A minibinder at the surface of a beta-lactamase

The binder covers a surface of a bacterial beta-lactamase made mostly of loops, where aromatic and aliphatic side chains lie among histidines and charged residues. It is a helical minibinder of 69 residues that meets this surface with its second and third helices, the loop between them and its tail. Every structure and binding outcome here comes from computation, not experiment.

Target sequence: MRFNKSIFLLLFLLTMAHSGFSQEPGLKIEKLTKDFYIYTTYVAYSGVKTSANALYMLSKDGVILFDTPWDPDQYQPLLDSIRNRHHQEVIAVYATHSHEDRAGGFGFFNKNGIPTYATAATNAILKADHKPEATHLIEPDKTIHIGGKQFVIKYFGEGHTADNVVVWFPKEKILDGGCLIKSSEAKNLGYVGEANVKEWPKTIRKIQQTFKKINWVIPGHDGWKQQGHLENTLKLLTQ

Starting binder: DKEWEEIEKELKSVDLKDKKKFHEIAKKFTEYFLKNPPNLDHVEKYRKKYQKYKKENPDDAELRSFGAF

Co-folded model of the target and the binder:
């Protein structure tokens, strides 16, 4: 299927639904492990349907969302699905960098009174781009405690962007890599217009040196269920 | 590779005040890169121009809307 208006995939999907079953779901939610879910949205990028993965975590106080949907038509459906599945509300959103598939929803979440979080570096980029900023700042390397859960947001260096951070869940040994980490299925680095390909391999090696045992690494795009995401990212960067 | 040679030629000659032309080159590079094996020399050449363009055009929010993910 060719999408000549790639940013408006949902509107195109609605018109395609009247013509038959070539329609794909716009939002996919899969359980990762107890209290952790992967949500995937899709955008037609240069005529190719492209996925973006992100994570949410259940807590005693509500749901913590990591990154925002790439497809803005999925902001409200994501909230509705979380409410229907878990009978909980999203109480915080943390973005891993400034791109549309990570922080693009900040305007929506801010208008809905949901606290948004980003590093000062990410907010500075959003401000320079005249985009909605997070209402709260992340202090990297400090453990965040919410509703009986804990995680830490870490900056290891430039890679996909200058501001890219990862999320570490020490009890579950989950590493949410955002776009810094490419899927083991990826054949290329994706968007690299703001990437630092000289520093990126050093950044990945620091992650590998810091986290000796990881149960799940979640890449920003493509298949996430496999192993080898950190290794494939290095392979693509050192060919 | 004739496609990369065309992109590189356009990158070398583009007037960074010509936002429309730079957006065309950025689209060409992105499409080229996504369909070909990674070439990090190509990425660095593009990155240097992209960074210079963005510094000279700080108000161009539209460029990132086209492809940044």
């Amino acid at each position: 299927m060719r999408f000549n208006k790639s940013i408006f995939l949902l509107l195109f999907l609605l018109t395609m639904a009247h013509s038959g079953f070539s329609q794909e779901p716009g939002l996919k939610i899969e359980k990762l492990t107890k209290d952790f879910y992967i949500y995937t949205t899709y955008v037609a990028y240069s005529g190719v349907k492209t996925s973006a993965n992100a994570l949410y975590m259940l807590s005693k106080d509500g749901v913590i969302l990591f990154d925002t949907p790439w497809d803005p038509d999925q902001y409200q459906p994501l909230l509705d699905s979380i409410r229907n599945r878990h009978h909980q509300e999203v109480i915080a959103v943390y973005a891993t960098h400034s791109h549309e598939d990570r922080a693009g929803g900040f305007g929506f979440f801010n208008k809905n009174g949901i606290p948004t979080y980003a590093t000062a570096a990410t907010n500075a980029i959003l401000k320079a781009d005249h985009k909605p900023e997070a209402t709260h700042l992340i202090e990297p390397d400090k453990t965040i405690h919410i509703g009986g859960k804990q995680f830490v947001i870490k900056y290891f260096g430039e890679g996909h962007t200058a501001d890219n951070v990862v999320v570490w869940f020490p009890k579950e040994k989950i590493l949410d890599g955002g776009c810094l980490i490419k899927s083991s299925e990826a054949k290329n680095l994706g968007y690299v217009g703001e990437a630092n390909v000289k520093e990126w391999p050093k950044t990945i090696r620091k992650i590998q040196q810091t986290f000796k045992k990881i149960n799940w690494v979640i890449p920003g795009h493509d298949g996430w269920k496999q192993q080898g995401h950190l290794e494939n990212t290095l392979k693509l960067l050192t060919q | 590779d004739k496609e990369w040679e065309e992109i590189e030629k356009e990158l070398k000659s583009v007037d960074l005040k010509d936002k429309k032309k730079f957006h065309e080159i950025a689209k060409k590079f992105t499409e080229y890169f996504l369909k070909n094996p990674p070439n990090l020399d190509h990425v660095e050449k593009y990155r240097k121009k992209y960074q210079k363009y963005k510094k000279e055009n700080p108000d161009d929010a539209e460029l990132r809307s086209f492809g940044a993910f």

Each step mutates the reference, meaning the best design so far, and is compared with it. Residues belong to the binder unless marked as the target's.

Q: With F33N, is the binder predicted to become less sticky toward the target?

A: No, it is predicted to be stickier, and this variant becomes the reference. Phe33, in the second helix, rests against target Leu189, Gly190 and Val192, whereas Asn33 only grazes that loop. Elsewhere, Pro38 gains target Leu189, Phe66 gains target Tyr191 and the Gly67 backbone hydrogen-bonds to target His99, while Ala68 leaves those last two residues. A smaller side chain may let the binder settle differently.

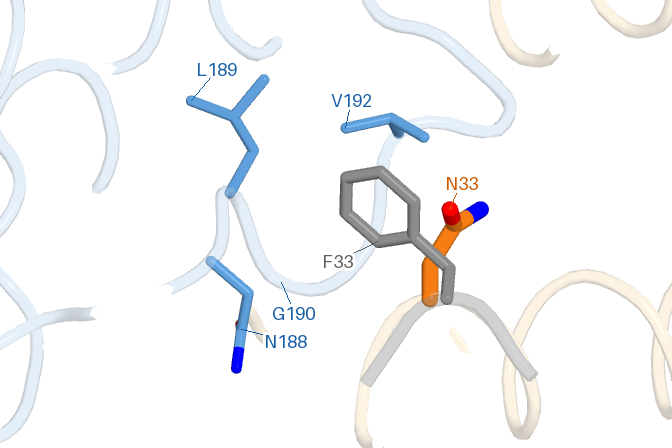
F33N near target Asn188, Leu189, Gly190 and Val192, with the old side chain gray, the new one orange and target residues blue. The close-ups each come from a single predicted structure, whose polar contacts are dashed; a bond that most other predictions lack is treated as absent in the text.

Q: True or false: would P38Y with R64M favor binding?

A: False; predicted binding is far worse, and the reference stays. Pro38, between the helices, touches target Asn188, Leu189 and Leu236, while Arg64 in the tail forms salt bridges with target Asp129 and Glu194. The variant cannot be placed reliably. Tyrosine's bulk or the lost positive charge could be responsible.

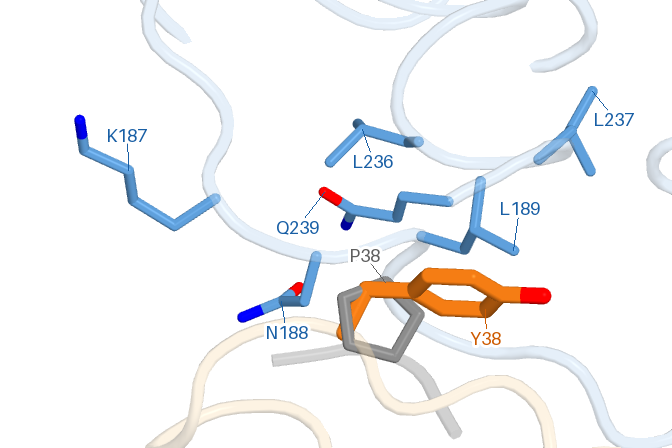
P38Y near target Asn188, Leu189 and Leu236.

Q: Is it true that Y50P changes binding very little?

A: No; predicted binding deteriorates sharply. Tyr50, in the third helix, lies against target Glu194, and with proline no dependable bound arrangement emerges. Proline removes the ring and cannot donate a backbone hydrogen bond, so it may disrupt the helix as well.

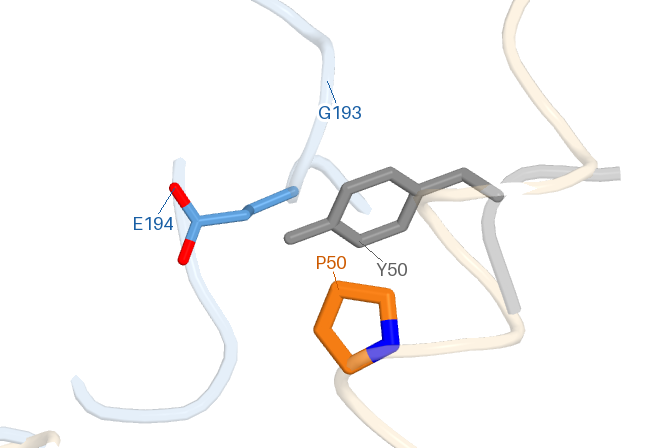
Y50P, laid onto the earlier design's pose, near target Gly193 and Glu194.

Q: If I introduce V43F and Y50E, does binding go down?

A: Yes, it is predicted to drop steeply. In the third helix, Val43 nestles against target Val192 and Val197, and Tyr50 meets target Glu194. The variant's placement is uncertain. Phenylalanine might crowd the valines and glutamate might repel target Glu194, but the effects cannot be separated.

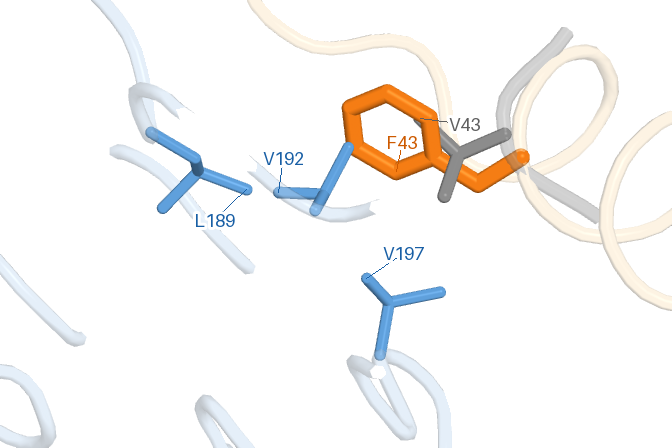
V43F near target Leu189, Val192 and Val197.

Q: Does F69V damage binding?

A: It doesn't; computed binding is about the same, and the reference keeps Phe69. This last residue of the tail touches target Trp70. Valine preserves that contact, adds target Tyr45 and makes a backbone hydrogen bond to target Lys182, which may compensate for the missing ring.

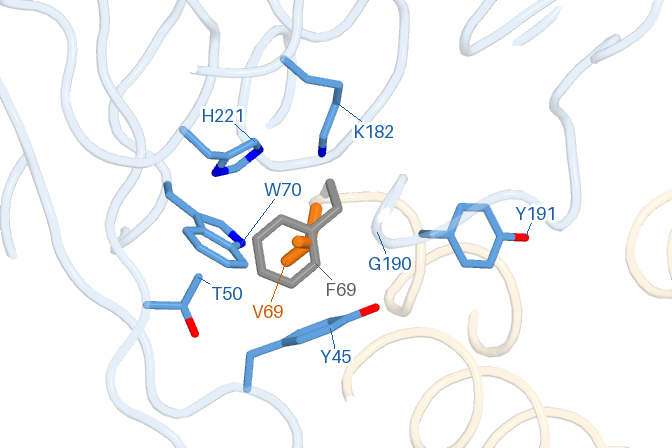
F69V near target Tyr45, Trp70 and Lys182.

Q: How does F69S compare with the reference?

A: It is expected to underperform. Serine still touches target Trp70 and, like valine, bonds through its backbone to target Lys182. However, Arg47 loses its hydrogen bond to target Ala195, and Arg64 its packing against target Glu194. A small polar group may also suit these aromatic surroundings less well than a hydrophobic one.

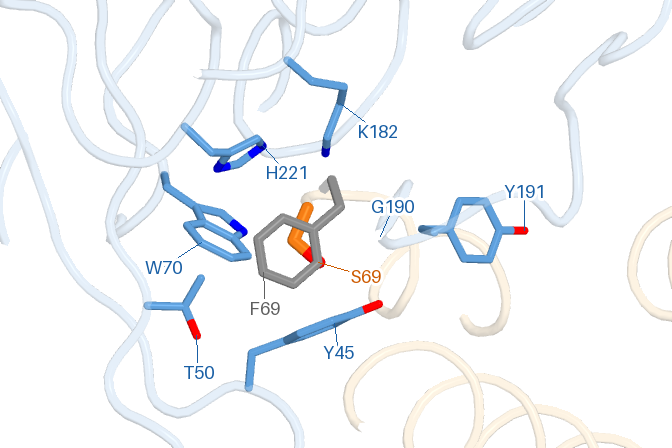
F69S near target Trp70, Lys182 and Tyr191.

Q: Does V43Y make the binder less sticky?

A: Yes, it is predicted to be less sticky. Tyr43 keeps valine's contacts with target Val192 and Val197 and also reaches target Leu189, while Leu34 loses target Gly190. The ring may be too bulky or its hydroxyl too polar for this patch, despite the extra contact.

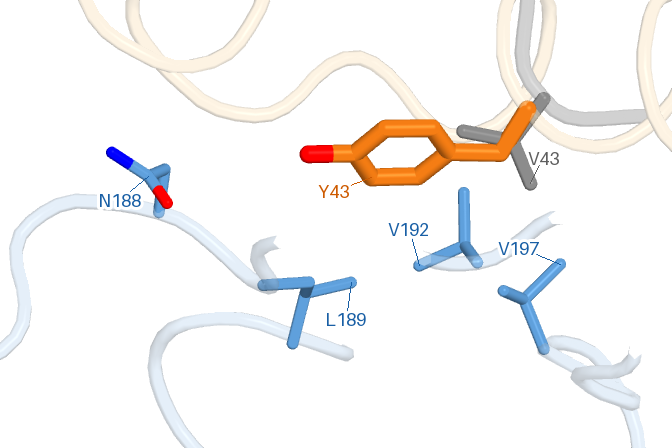
V43Y near target Leu189, Val192 and Val197.

Q: True or false: would A68E with F69D favor binding?

A: False; the pair is predicted to disfavor it. Ala68 touches target Trp70 and Asp101 and bonds through its backbone to target His221. Glu68 instead meets target Tyr45 and hydrogen-bonds to target Trp70, while residue 69 moves from that tryptophan to target Ala44 and Gly47. The added negative charge may displace the tail, though neither mutation is tested alone.

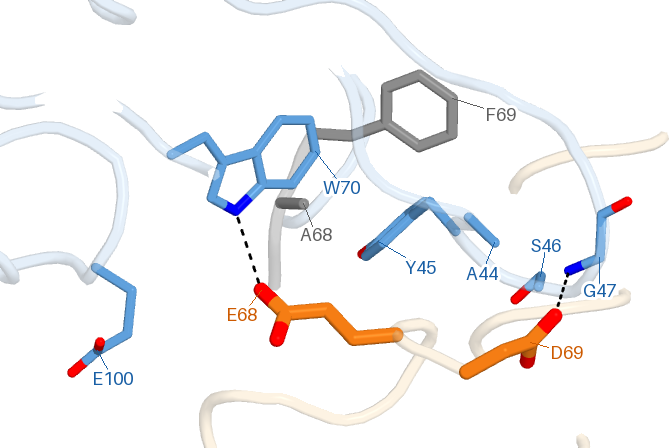
A68E and F69D near target Ala44, Tyr45, Gly47 and Trp70, with the old binder laid onto the new pose.

Q: Is it true that D59I with F69T leaves binding nearly unchanged?

A: No; modelled binding deteriorates. In the tail, Asp59 only brushes target His130, whereas isoleucine sits against it. Thr69 keeps target Trp70, adds target His221 and forms backbone hydrogen bonds with target Lys182 and Tyr191. Yet Leu34 loses target Tyr45 and Gly190, and Phe66 loses target Tyr191. These losses may outweigh the gains, and either mutation could contribute.

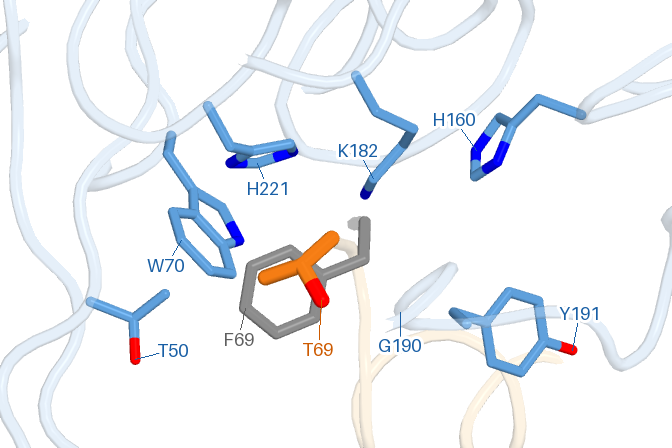
F69T near target Trp70, Lys182, Tyr191 and His221.

Q: If I introduce R47F and A68I, does binding go down?

A: No, predicted binding goes up greatly, and both mutations enter the reference. Arg47, in the third helix, hydrogen-bonds to the backbone of target Ala195 and touches target Asn196; Phe47 lies across both and target Glu194. Residue 68 trades target Trp70, Asp101 and the bond to His221 for target His99 and Tyr191. Among other shifts, Glu44 gains a salt bridge with target Lys198, and Phe66 a backbone hydrogen bond to target Tyr45. Added hydrophobic packing probably helps, but the credit belongs to the pair.

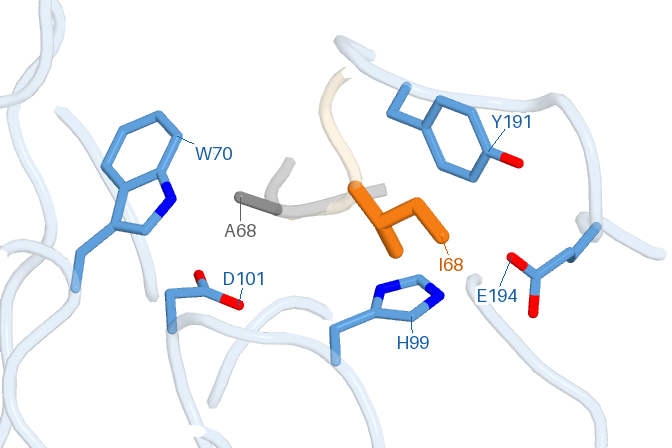
A68I near target Trp70, His99, Asp101 and Tyr191.

Q: Does N33Q damage binding?

A: It does; predicted binding suffers badly. Both amides touch target Val192, but Phe66 loses its backbone hydrogen bond to target Tyr45. Glutamine's extra length may disturb the fit, although the contacts hardly explain so large a drop.

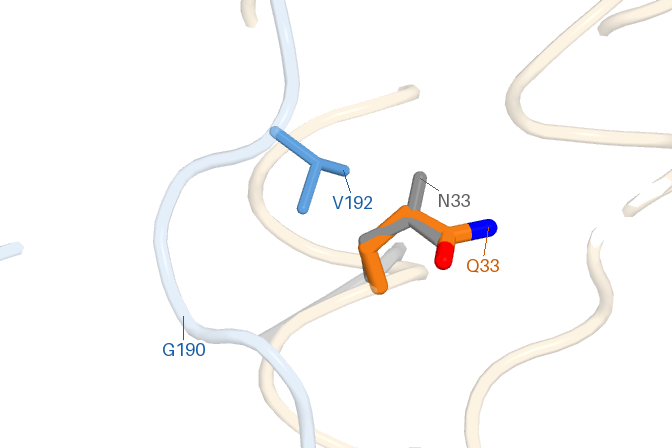
N33Q near target Gly190 and Val192.

Q: How does F29I fare against the reference?

A: It is expected to underperform by a wide margin. Phe29, in the second helix, leans on target Val192, while isoleucine makes no lasting target contact. The bond from Phe66 to target Tyr45 also disappears. The ring seems to supply reach that isoleucine lacks.

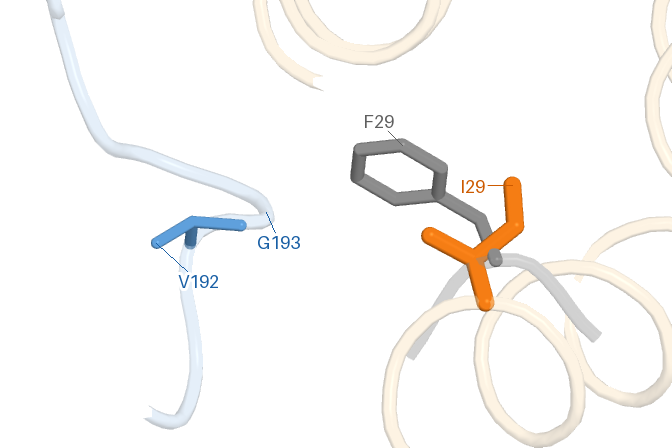
F29I near target Val192 and Gly193.

Q: With F69L, does the binder become less sticky?

A: Yes, by prediction. In the current reference, Phe69 sits among target Tyr45, Trp70, Tyr191 and His221. Leucine keeps the backbone hydrogen bond to target His160 but exchanges target Tyr45 for Gly190, and Ile68 loses target Tyr191. Since valine is tolerated in an earlier reference, the ring's advantage may depend on how the tail sits.

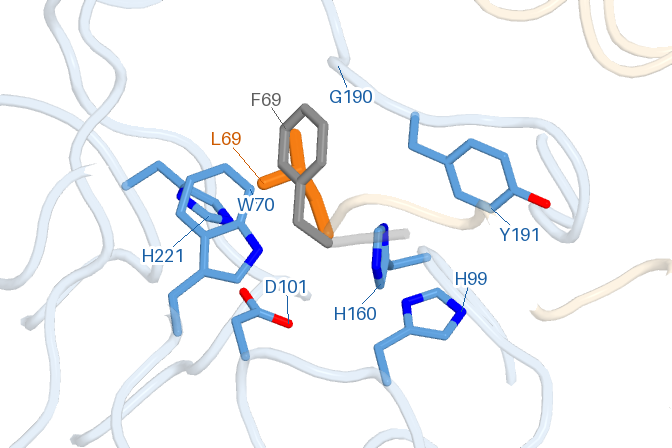
F69L near target Trp70, His160, Gly190, Tyr191 and His221.

Q: True or false: would P38F favor binding?

A: False; it is predicted to disfavor binding strongly. Pro38 fits against target Leu189 and Leu236, and the variant has no trustworthy placement. As with the earlier tyrosine, an aromatic ring may be too large here, or the loop may need proline's rigidity.

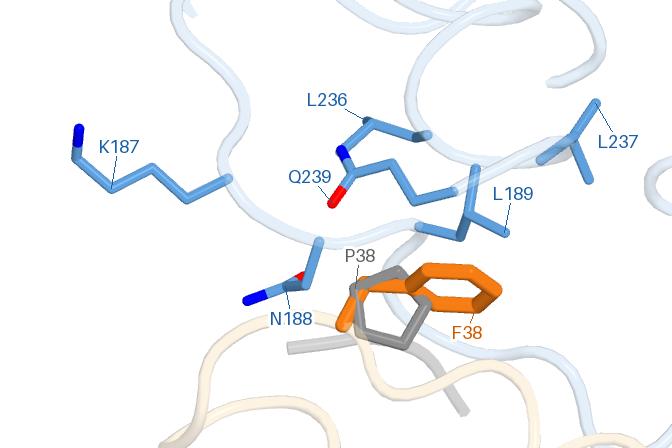
P38F near target Asn188, Leu189 and Leu236.

Q: Is it true that V43I changes binding very little?

A: No; computed binding improves, and Ile43 joins the reference. It touches the same target residues as valine, Val192 and Val197, so the contacts alone do not explain the gain. One extra carbon may fill the space more snugly without the bulk of a ring.

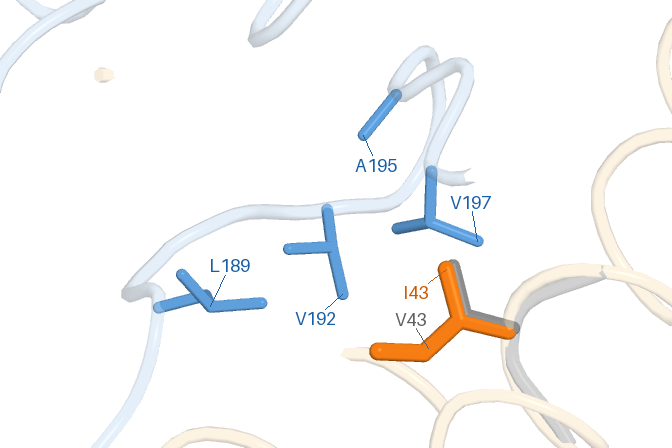
V43I near target Leu189, Val192 and Val197.

Q: If I introduce N33Q into this reference, does binding go down?

A: Yes, it is predicted to drop, so Asn33 stays. Either residue touches target Val192, and Arg64 even gains a hydrogen bond to target His99. The contacts leave the decline unexplained, though it fits a preference for a compact side chain here.

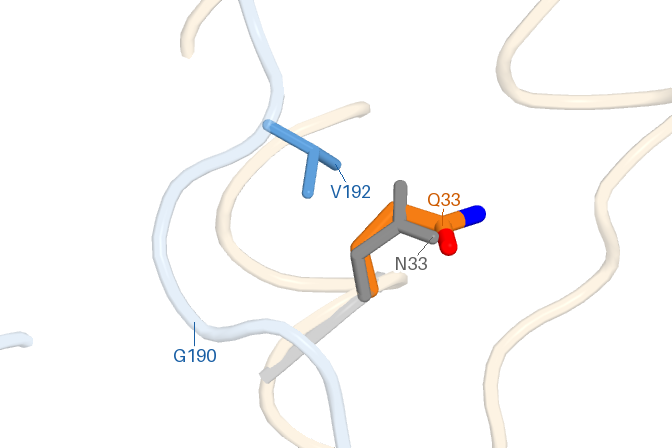
N33Q beside target Gly190 and Val192.

The best design of the series carries F33N, V43I, R47F and A68I. It is predicted to bind far better than the start, and its interface is modelled with confidence.

Final binder: DKEWEEIEKELKSVDLKDKKKFHEIAKKFTEYNLKNPPNLDHIEKYFKKYQKYKKENPDDAELRSFGIF

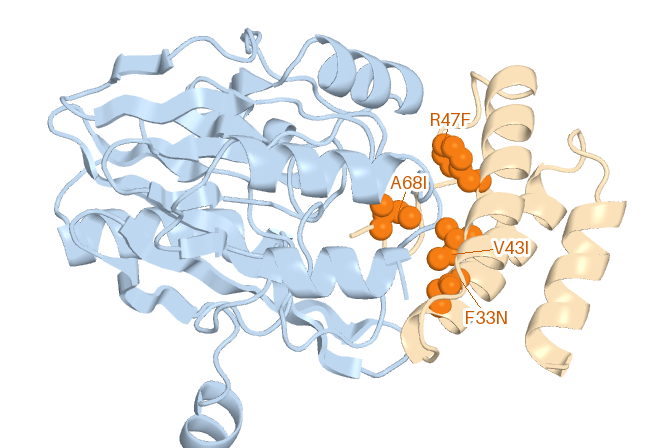
The final complex, with the target pale blue, the binder pale orange and side chains that differ from the start as orange spheres.

The predictions favor a binder that fits hydrophobic side chains of suitable size around the target stretch from Asn188 to Val197. Phe29 reaches target Val192, Ile43 meets target Val192 and Val197, and Pro38 sits against target Asn188, Leu189 and Leu236. Position 33 does better with compact asparagine than with phenylalanine or glutamine. Phe47, along target Glu194 to Asn196, and Ile68, against target His99 and Tyr191, are favored as a pair. Phe69 suits the target's aromatic cluster in the final arrangement. Tyr50 and the salt bridges of Arg64 and Glu44 complete the interface, though their side chains' separate contributions are uncertain.

The predictions argue against aromatic rings at positions 38 and 43, proline at 50 and isoleucine at 29. Every variant with a polar or acidic residue at position 69 also fares worse, although only serine is tested alone.